Side-chain replacements in a minibinder against a bacterial SCO family protein

The binder covered an exposed β-strand edge and the neighboring, partly hydrophobic surface of an SCO family protein from Pseudomonadota. All structures were modeled, so every effect on binding described here is a prediction rather than a measurement.

Target sequence: MTSQDNQPVNLADYRGKVVAVTFIYASCTDTCPILTALMVKVQQDLGSAFGSKIDFISITVDPERGTPDVLRQYAENFDLDLSGWAFLTGSPAAIHDVTQRYGVFVRKTATGDVDHTFLTSLIDANGSMRVQYLGYGFDPDEFRSDLLGLADE

Starting binder, 71 residues: QEILARRRRPNALLTVYPDKLIVDYDDGERAVYELTIRPNSIKIEISQPPRDPRRIMEILKEVLEEERRNQ

The two are predicted to dock like this:
């Protein structure tokens, strides 16, 4: 997959860190921004653990419209730290493969919009999926606590 | 623990508890998912993950179907 800075990114390169992986699309006008803002607050509350022990990954489910430049603009609309947070796109086949691996359903609606599972997955330092949050309304303090708990293992 | 439902799927038996789902696949594999249900979110703790990642996708479908039934 390819980051917002046009750099190749492999999820296996995150071994040794706890990773929160979420799925977005840049044309989403309400729920995706709410989830991203929640993650920005948690990023700030993690302090020095963020970028050293804990990273965030946001993956587009719509790679045809979610280009690196679009994802960079999406990220720039938030006051966030990109040093530990990657926004990823890729080929339709690569995105399909990763959505299947994480259990994310993606459906294009009759209007051409994308309907997808709102999923945030916590991956431990060994690469094992340990926690999943369905929806965008989960508790940011619980999210932080779960990330720190996994990082202290 | 009180069982709320048992549901037969083509390749598995799903057992629903108040705070977890157990999936017993016909090939002998067992997956255990602990659930915390909130108004706008569901937390899933994966205590016994399946070896096949496609089976993780199946449990997410089952969680969504169970939430729909509880409307």
């Amino acid at each position: 997959m390819t980051s917002q800075d046009n750099q190749p990114v492999n999820l296996a390169d995150y071994r040794g860190k706890v990773v929160a992986v979420t799925f977005i699309y840049a044309s989403c006008t309400d729920t995706c921004p709410i989830l991203t803002a929640l993650m920005v607050k948690v990023q700030q509350d993690l302090g020095s653990a963020f970028g050293s022990k804990i990273d965030f990954i946001s993956i587009t489910v719509d790679p045809e419209r979610g280009t690196p430049d679009v994802l960079r603009q999406y990220a720039e609309n938030f006051d966030l730290d990109l040093s530990g947070w990657a926004f990823l796109t890729g080929s339709p086949a690569a995105i399909h493969d990763v959505t299947q691996r994480y259990g994310v359903f993606v459906r294009k609606t009759a209007t051409g919009d994308v309907d997808h599972t709102f999923l945030t997955s916590l991956i431990d330092a060994n690469g094992s999926m340990r926690v999943q949050y369905l929806g965008y309304g989960f508790d940011p303090d619980e999210f932080r606590s779960d990330l720190l708990g996994l990082a202290d293992e | 623990q009180e069982i709320l439902a048992r549901r037969r799927r083509p390749n598995a038996l799903l057992t629903v508890y108040p705070d977890k789902l157990i999936v017993d696949y016909d090939d002998g594999e067992r997956a255990v998912y602990e659930l915390t249900i909130r108004p706008n979110s569901i937390k899933i703790e994966i205590s016994q993950p399946p070896r096949d990642p496609r089976r993780i996708m199946e449990i997410l479908k089952e969680v969504l179907e169970e939430e729909r039934r509880n409307q």

In the starting model, the binder's fifth strand and the following loop paired with the target edge through backbone hydrogen bonds from Ile42, Ile44 and Ile46 to target Leu134, Gln132 and Arg130, respectively. The binder's helix lay alongside, over target Gly103, Leu119 and Leu134. Each trial was made on, and compared with, the best design so far, termed the baseline.

Trial 1. K61R was a probable wash for binding to the target. Neither lysine nor arginine at this helix position held a steady contact, so the exchange of one positive side chain for another had little to act on. The baseline was unchanged.

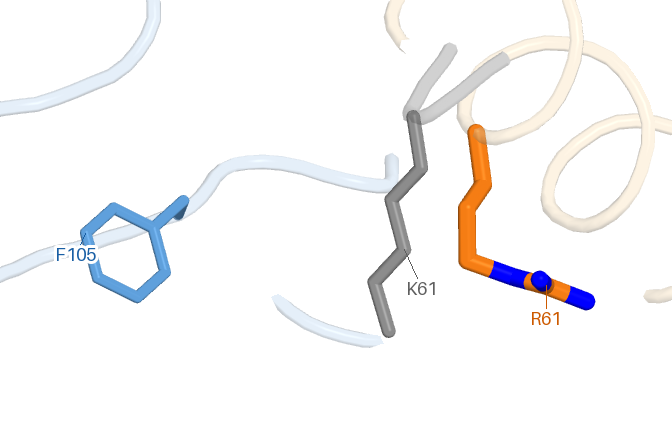
K61R near target Phe105, with the old side chain gray, the new one orange and target residues blue. Dashes in these pictures mark polar contacts in a single prediction; the text goes by what most predictions agree on, which may be fewer bonds.

Trial 2. The I56T variant was predicted to keep its affinity. Ile56, in the helix, had rested against target Met129, which the smaller, polar threonine did not. Binder Met57 moved onto Met129 from target Gln100 and Gly103, and binder Lys61 hydrogen-bonded to the Gln100 backbone, perhaps compensating. The replacement was not retained.

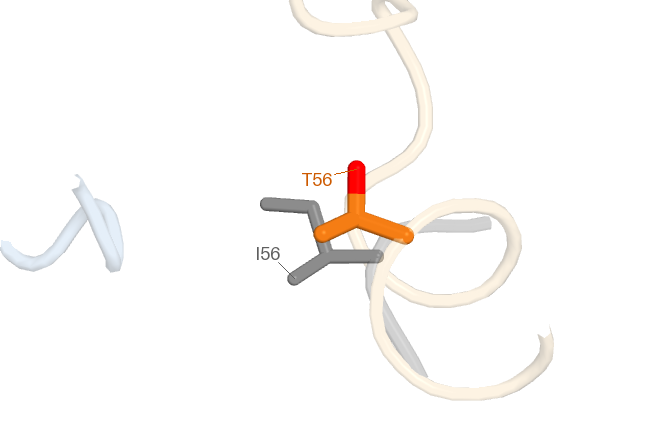
I56T, with the old binder laid onto the new pose and no target residue close enough to draw.

Trial 3. In silico, I44M lowered affinity for the target. Ile44, in the pairing strand, had bonded to the backbone of target Gln132 and leaned on Leu134. With methionine, the binder could not be placed reliably. Isoleucine branches at its β-carbon and favors a strand conformation, which a flexible chain may have supported less well. Ile44 stayed.

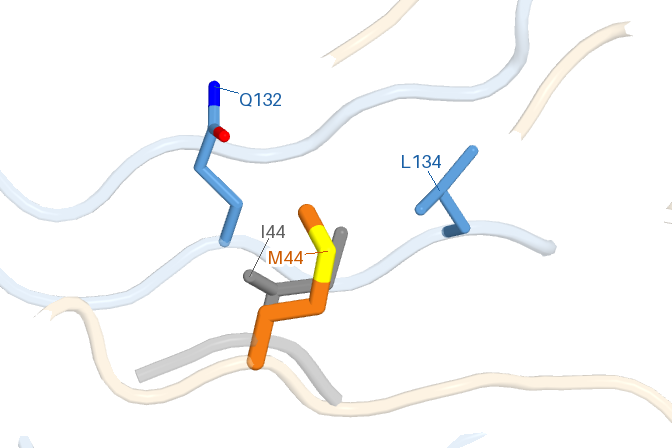
I44M beside target Gln132 and Leu134.

Trial 4. When K43L was applied, modeled binding weakened. Lys43, also in the pairing strand, had lain across target Val131 and Tyr133 and formed salt bridges with Glu142 and Asp146. Leucine gave no dependable docking arrangement, plausibly because it offered a hydrophobic surface but no charge for the two acids. Lys43 was kept.

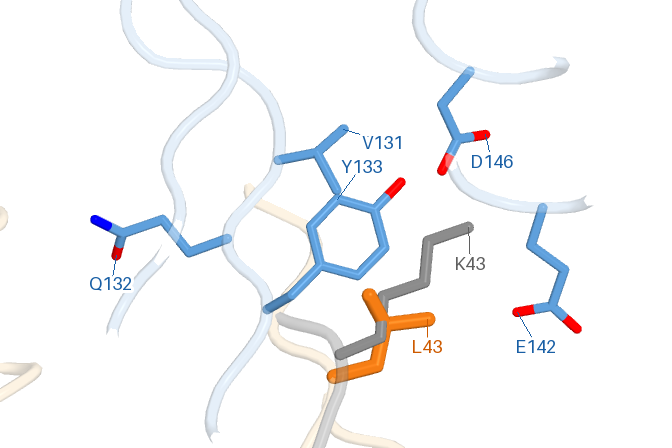
K43L with target Val131, Tyr133, Glu142 and Asp146.

Trial 5. With K43P and L64V, the modeled complex seemed far more loosely bound. Its geometry was uncertain. Proline removed the charge of Lys43 and the backbone NH that strands use to pair, while Leu64, in the helix, had made no steady target contact. Proline was thus the likelier cause, though the two were not separated, and both were discarded.

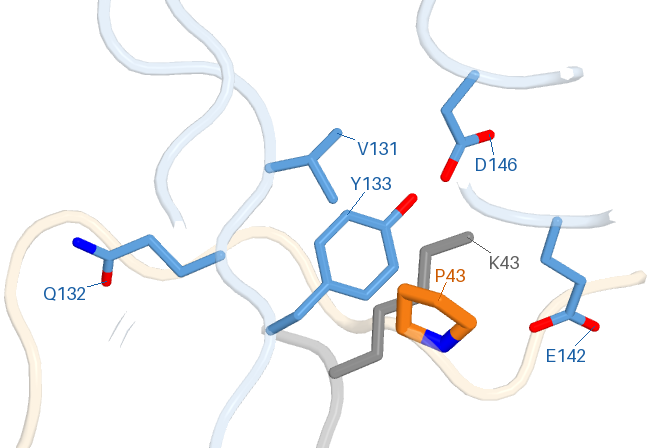
K43P with target Val131, Tyr133, Glu142 and Asp146.

Trial 6. I42H with I44A was predicted to be a large impairment. Both isoleucines had hydrogen-bonded to the target edge and covered target Leu134, and the variant found no trustworthy placement. A polar ring and a lone methyl group probably gave poorer hydrophobic cover and less strand support. Neither was kept.

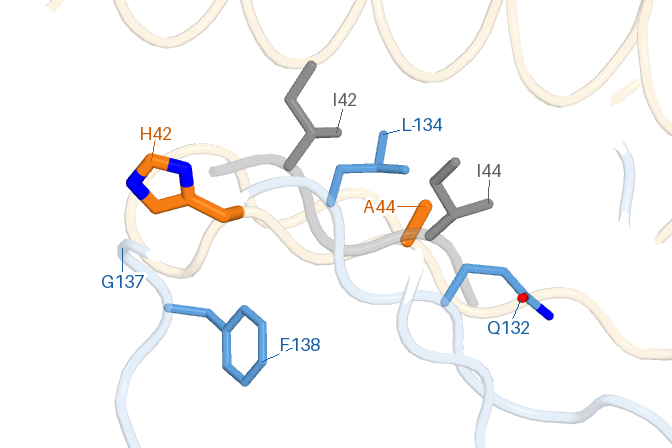
I42H and I44A near target Gln132, Leu134, Gly137 and Phe138.

Trial 7. The variant carrying I44Y and I46E was computed to retain its affinity. It bound in a different pose. Tyr44 took over the former role of Ile46, contacting target Met129, Arg130 and Gln132 and bonding to the Arg130 backbone, and it also hydrogen-bonded to Gln132. Glu46 had no lasting partner. The strand appeared to have slid along the edge, and the baseline stood.

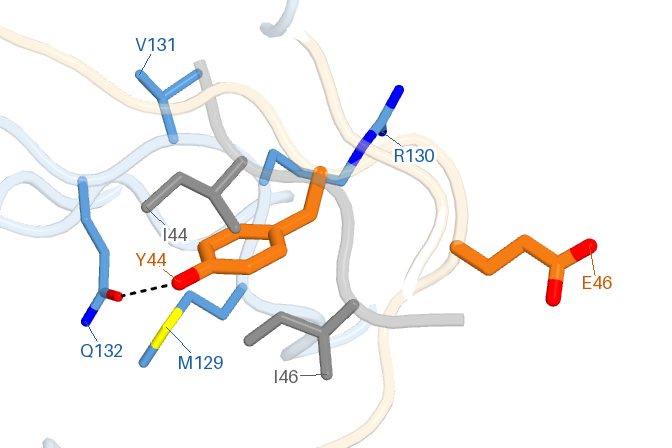
I44Y and I46E with target Met129 to Gln132, the old binder laid onto the new pose.

Trial 8. In silico, I42V with I56M left affinity about the same. Val42, β-branched like isoleucine, kept the backbone bond to target Leu134 but lost the side-chain contact, while binder Leu64 gained one there. Met56 only grazed target Met129 and Gln132, and binder Asn40 added a backbone bond to Gly137. Gains and losses may have canceled; the pair was not adopted.

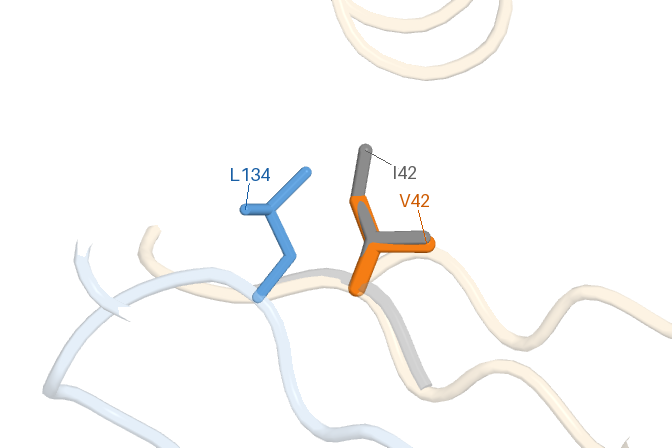
I42V beside target Leu134.

Trial 9. When L60F was applied, predicted binding weakened. Leu60 had reached from the helix into a patch formed by target Gly103, Leu119, Gln132 and Leu134. Phenylalanine kept none of these contacts, and binder Met57 lost its contact with Gln100. The rigid ring probably fitted this space poorly, and leucine remained.

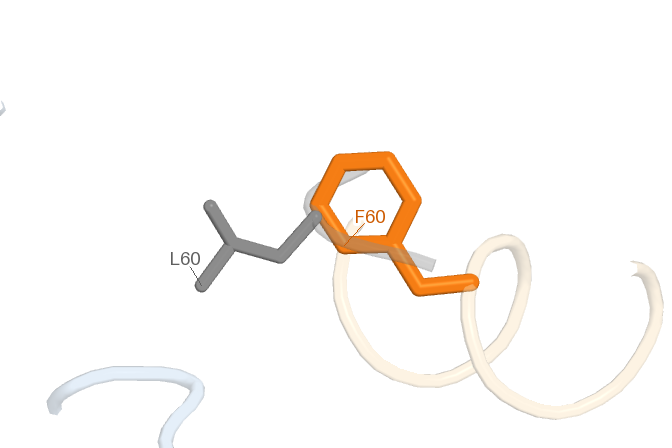
L60F, with the old binder laid onto the new pose and no target residue close enough to draw.

Trial 10. With I46N, the modeled complex seemed far more tightly bound. Ile46, in the loop after the pairing strand, had lain against target Met129, Arg130 and Gln132. Asparagine preserved the backbone bond and contact with Arg130, and its amide added hydrogen bonds to Gln132 and the Met129 backbone. Elsewhere, binder Asn40 bonded to Gly137, Arg54 bonded to Gln100 and Ile44 met Gln132, while Ile42 and Ile44 lost side-chain contact with Leu134. A more compact residue may have let the strand seat better. This variant became the baseline.

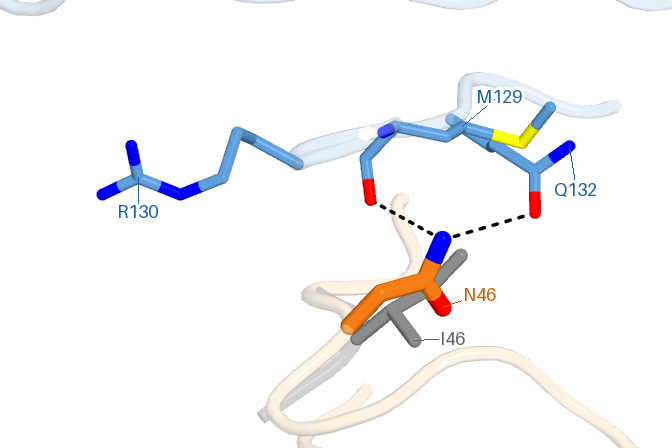
I46N with target Met129, Arg130 and Gln132.

Trial 11. R54Q was a probable wash for affinity. Arg54, in the helix, had contacted target Gln100 and Gly103 and hydrogen-bonded to Gln100 and the Val104 backbone. Glutamine lost only the Val104 bond and gained contact with Phe105, suggesting that positive charge was dispensable here. It was not carried forward.

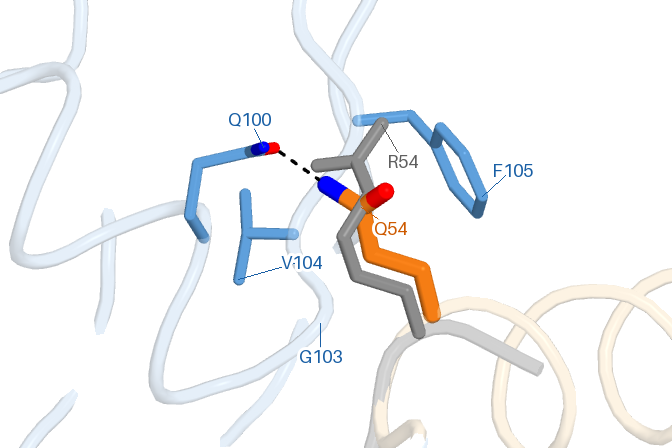
R54Q with target Gln100, Gly103, Val104 and Phe105.

Trial 12. The variant with K43R and R54E was expected to keep its affinity. Arg43 reproduced the lysine's contacts, including salt bridges to target Glu142 and Asp146, consistent with a need for a long, positive side chain. Glu54 lost the arginine's hydrogen bonds and merely brushed target Gly103 and Phe105. The baseline was retained.

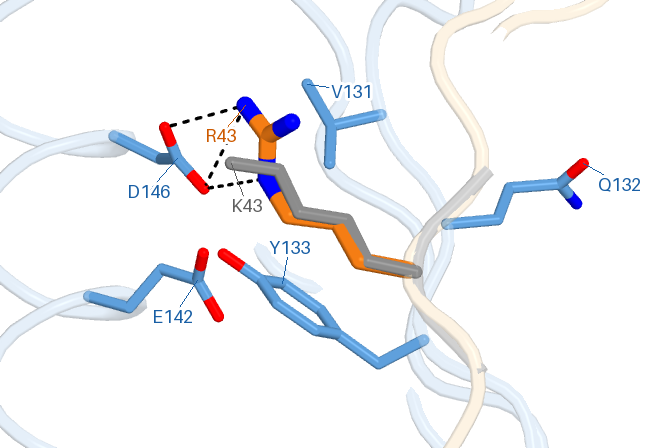
K43R with target Val131, Tyr133, Glu142 and Asp146.

Trial 13. In silico, N46V with K61Q raised affinity for the target. Val46 gave up the amide's hydrogen bonds but kept the backbone bond to Arg130 and fitted against target Met129, Arg130, Val131 and Gln132. Lys61 had only skimmed target Thr117 and Leu134, whereas Gln61 lay against Phe105. Either replacement could have produced the gain, but the result suggested that small size mattered more than polarity at position 46. Both entered the baseline.

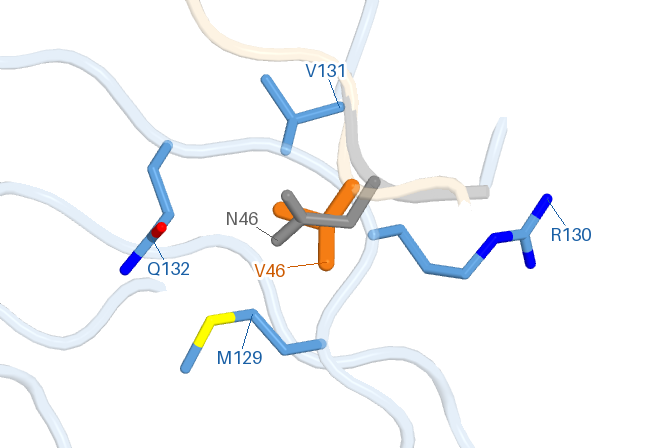
N46V with target Met129, Arg130, Val131 and Gln132.

Trial 14. When I44L was applied, computed binding weakened sharply. Leucine kept the backbone bond to target Gln132 but lost the side-chain contact. The pose shifted, and binder Val46 came away from Met129, Val131 and Gln132. Because the two residues are isomers, shape was the likely cause: leucine, like methionine earlier, lacked the β-branch. Ile44 was kept.

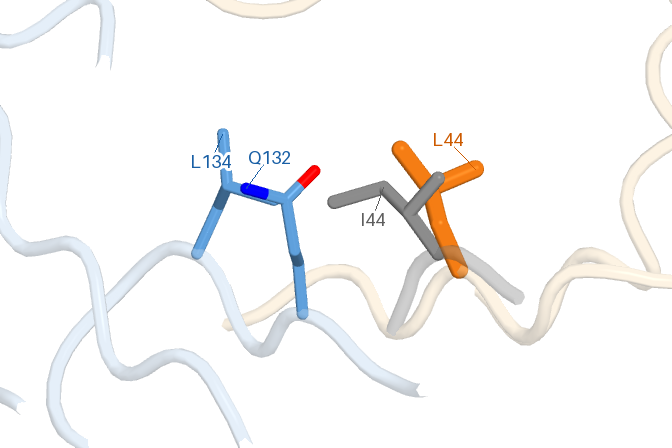
I44L beside target Gln132 and Leu134.

Trial 15. With N40R and R54L, the modeled complex seemed just as tightly bound. Arg40, in the loop before the pairing strand, kept the bond to target Gly137, which required only backbone atoms. Arg54 had touched only Phe105 in this baseline; Leu54 spread over target Gly103, Val104 and Phe105, while binder Gln61 lost Phe105. Neither replacement was adopted.

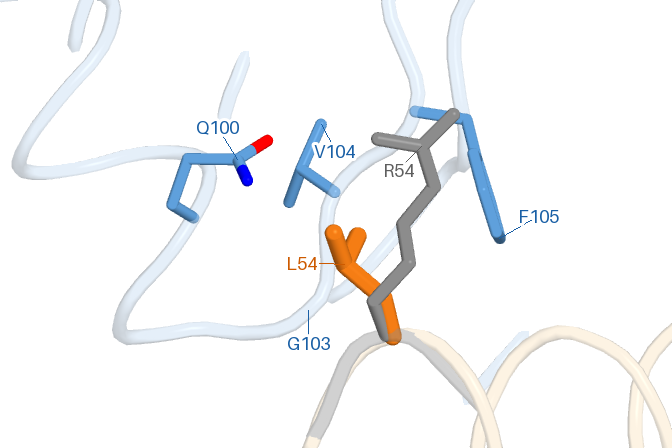
R54L with target Gln100, Gly103, Val104 and Phe105.

Trial 16. I42L with L60Y was a large predicted impairment. Leu42 kept the backbone bond to target Leu134 and added side-chain contact. Leu60 had by now only grazed Leu134, and Tyr60 made no steady contact. The pose shifted, separating the side chains of binder Ile44 and Val46 from target Gln132. The result resembled that of Phe60, although Leu42 may have contributed. Both were rejected.

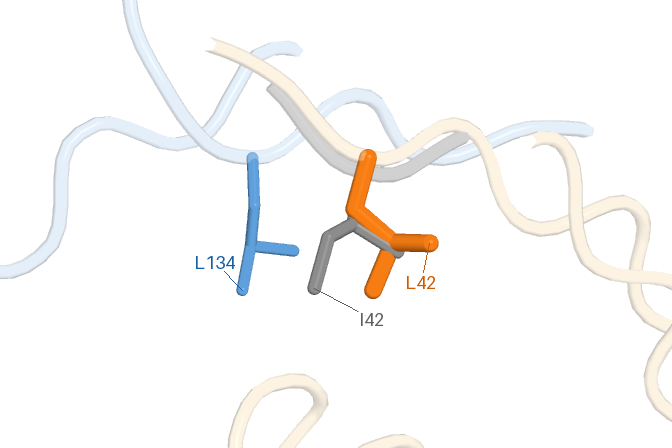
I42L beside target Leu134.

Trial 17. The variant with R38K and I42R was predicted to lose much of its affinity. Lys38, in the fourth strand, preserved the salt bridge to target Glu142, and Arg42 preserved the backbone bond to Leu134, so the contacts did not explain the loss. A charge beside hydrophobic Leu134 was one possible cause, untested alone. The baseline stood.

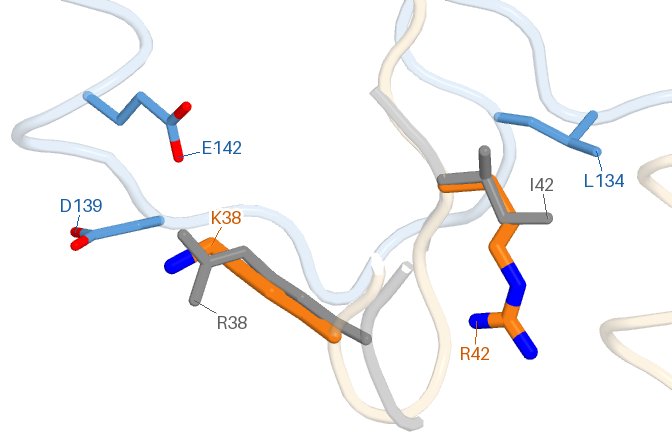
I42R and R38K with target Leu134, Asp139 and Glu142.

Trial 18. In silico, R54S greatly lowered affinity for the target. Arg54 had rested on target Phe105, whereas serine held no steady contact. Since glutamine, glutamate and leucine had been tolerated, the last two in paired replacements, serine was probably too short to reach the target loop. It was not kept.

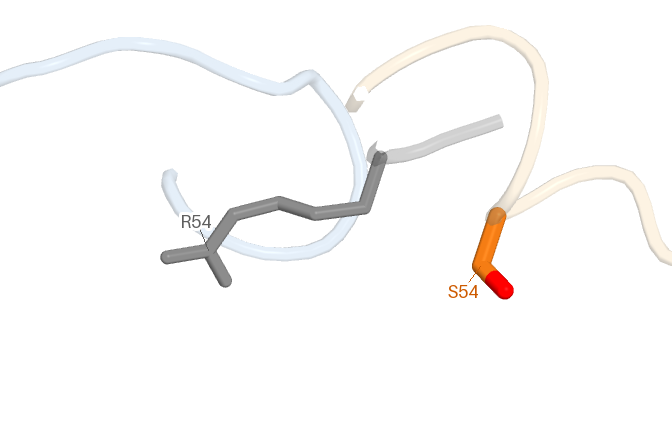
R54S, with the old binder laid onto the new pose and no target residue close enough to draw.

The best design came from trial 13 and differed from the start by I46V and K61Q. It was predicted to bind far better than the starting binder, with a confidently modeled interface.

Final binder: QEILARRRRPNALLTVYPDKLIVDYDDGERAVYELTIRPNSIKIEVSQPPRDPRRIMEILQEVLEEERRNQ

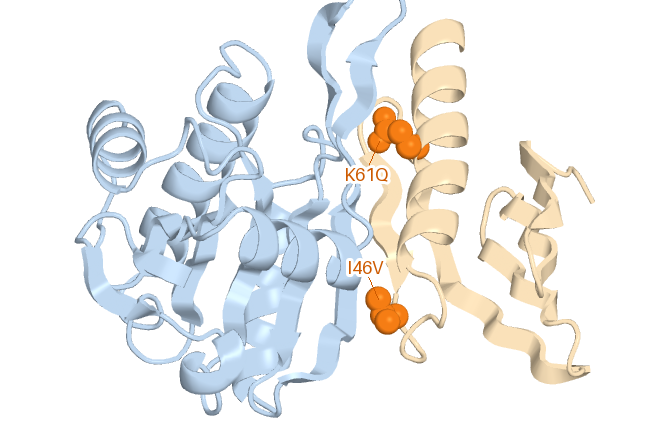
The final complex, with the target pale blue, the binder pale orange and the side chains changed by I46V and K61Q as orange spheres.

Overall, the predictions favored a binder that paired its backbone with target Arg130, Gln132, Leu134 and Gly137 through positions 46, 44, 42 and 40. They favored β-branched residues in the strand, isoleucine or valine at 42 and isoleucine at 44, followed by compact valine or asparagine at 46. Position 43 called for lysine or arginine, to cross target Val131 and Tyr133 and reach Glu142 and Asp146, with binder Arg38 also engaging Glu142. On the helix, position 54 needed enough length to reach the target loop at Gly103 to Phe105, but no particular charge. Binder Glu58 and Gln61 also covered Phe105, while Met57 and Leu64 supplied hydrophobic contact with target Leu119 and Leu134, respectively.

The predictions argued against removing the charge at 43, leucine or methionine at 44, serine at 54 and aromatic rings at 60. Histidine, leucine and arginine at 42 and alanine at 44 were also suspect, although each was tested only alongside another replacement.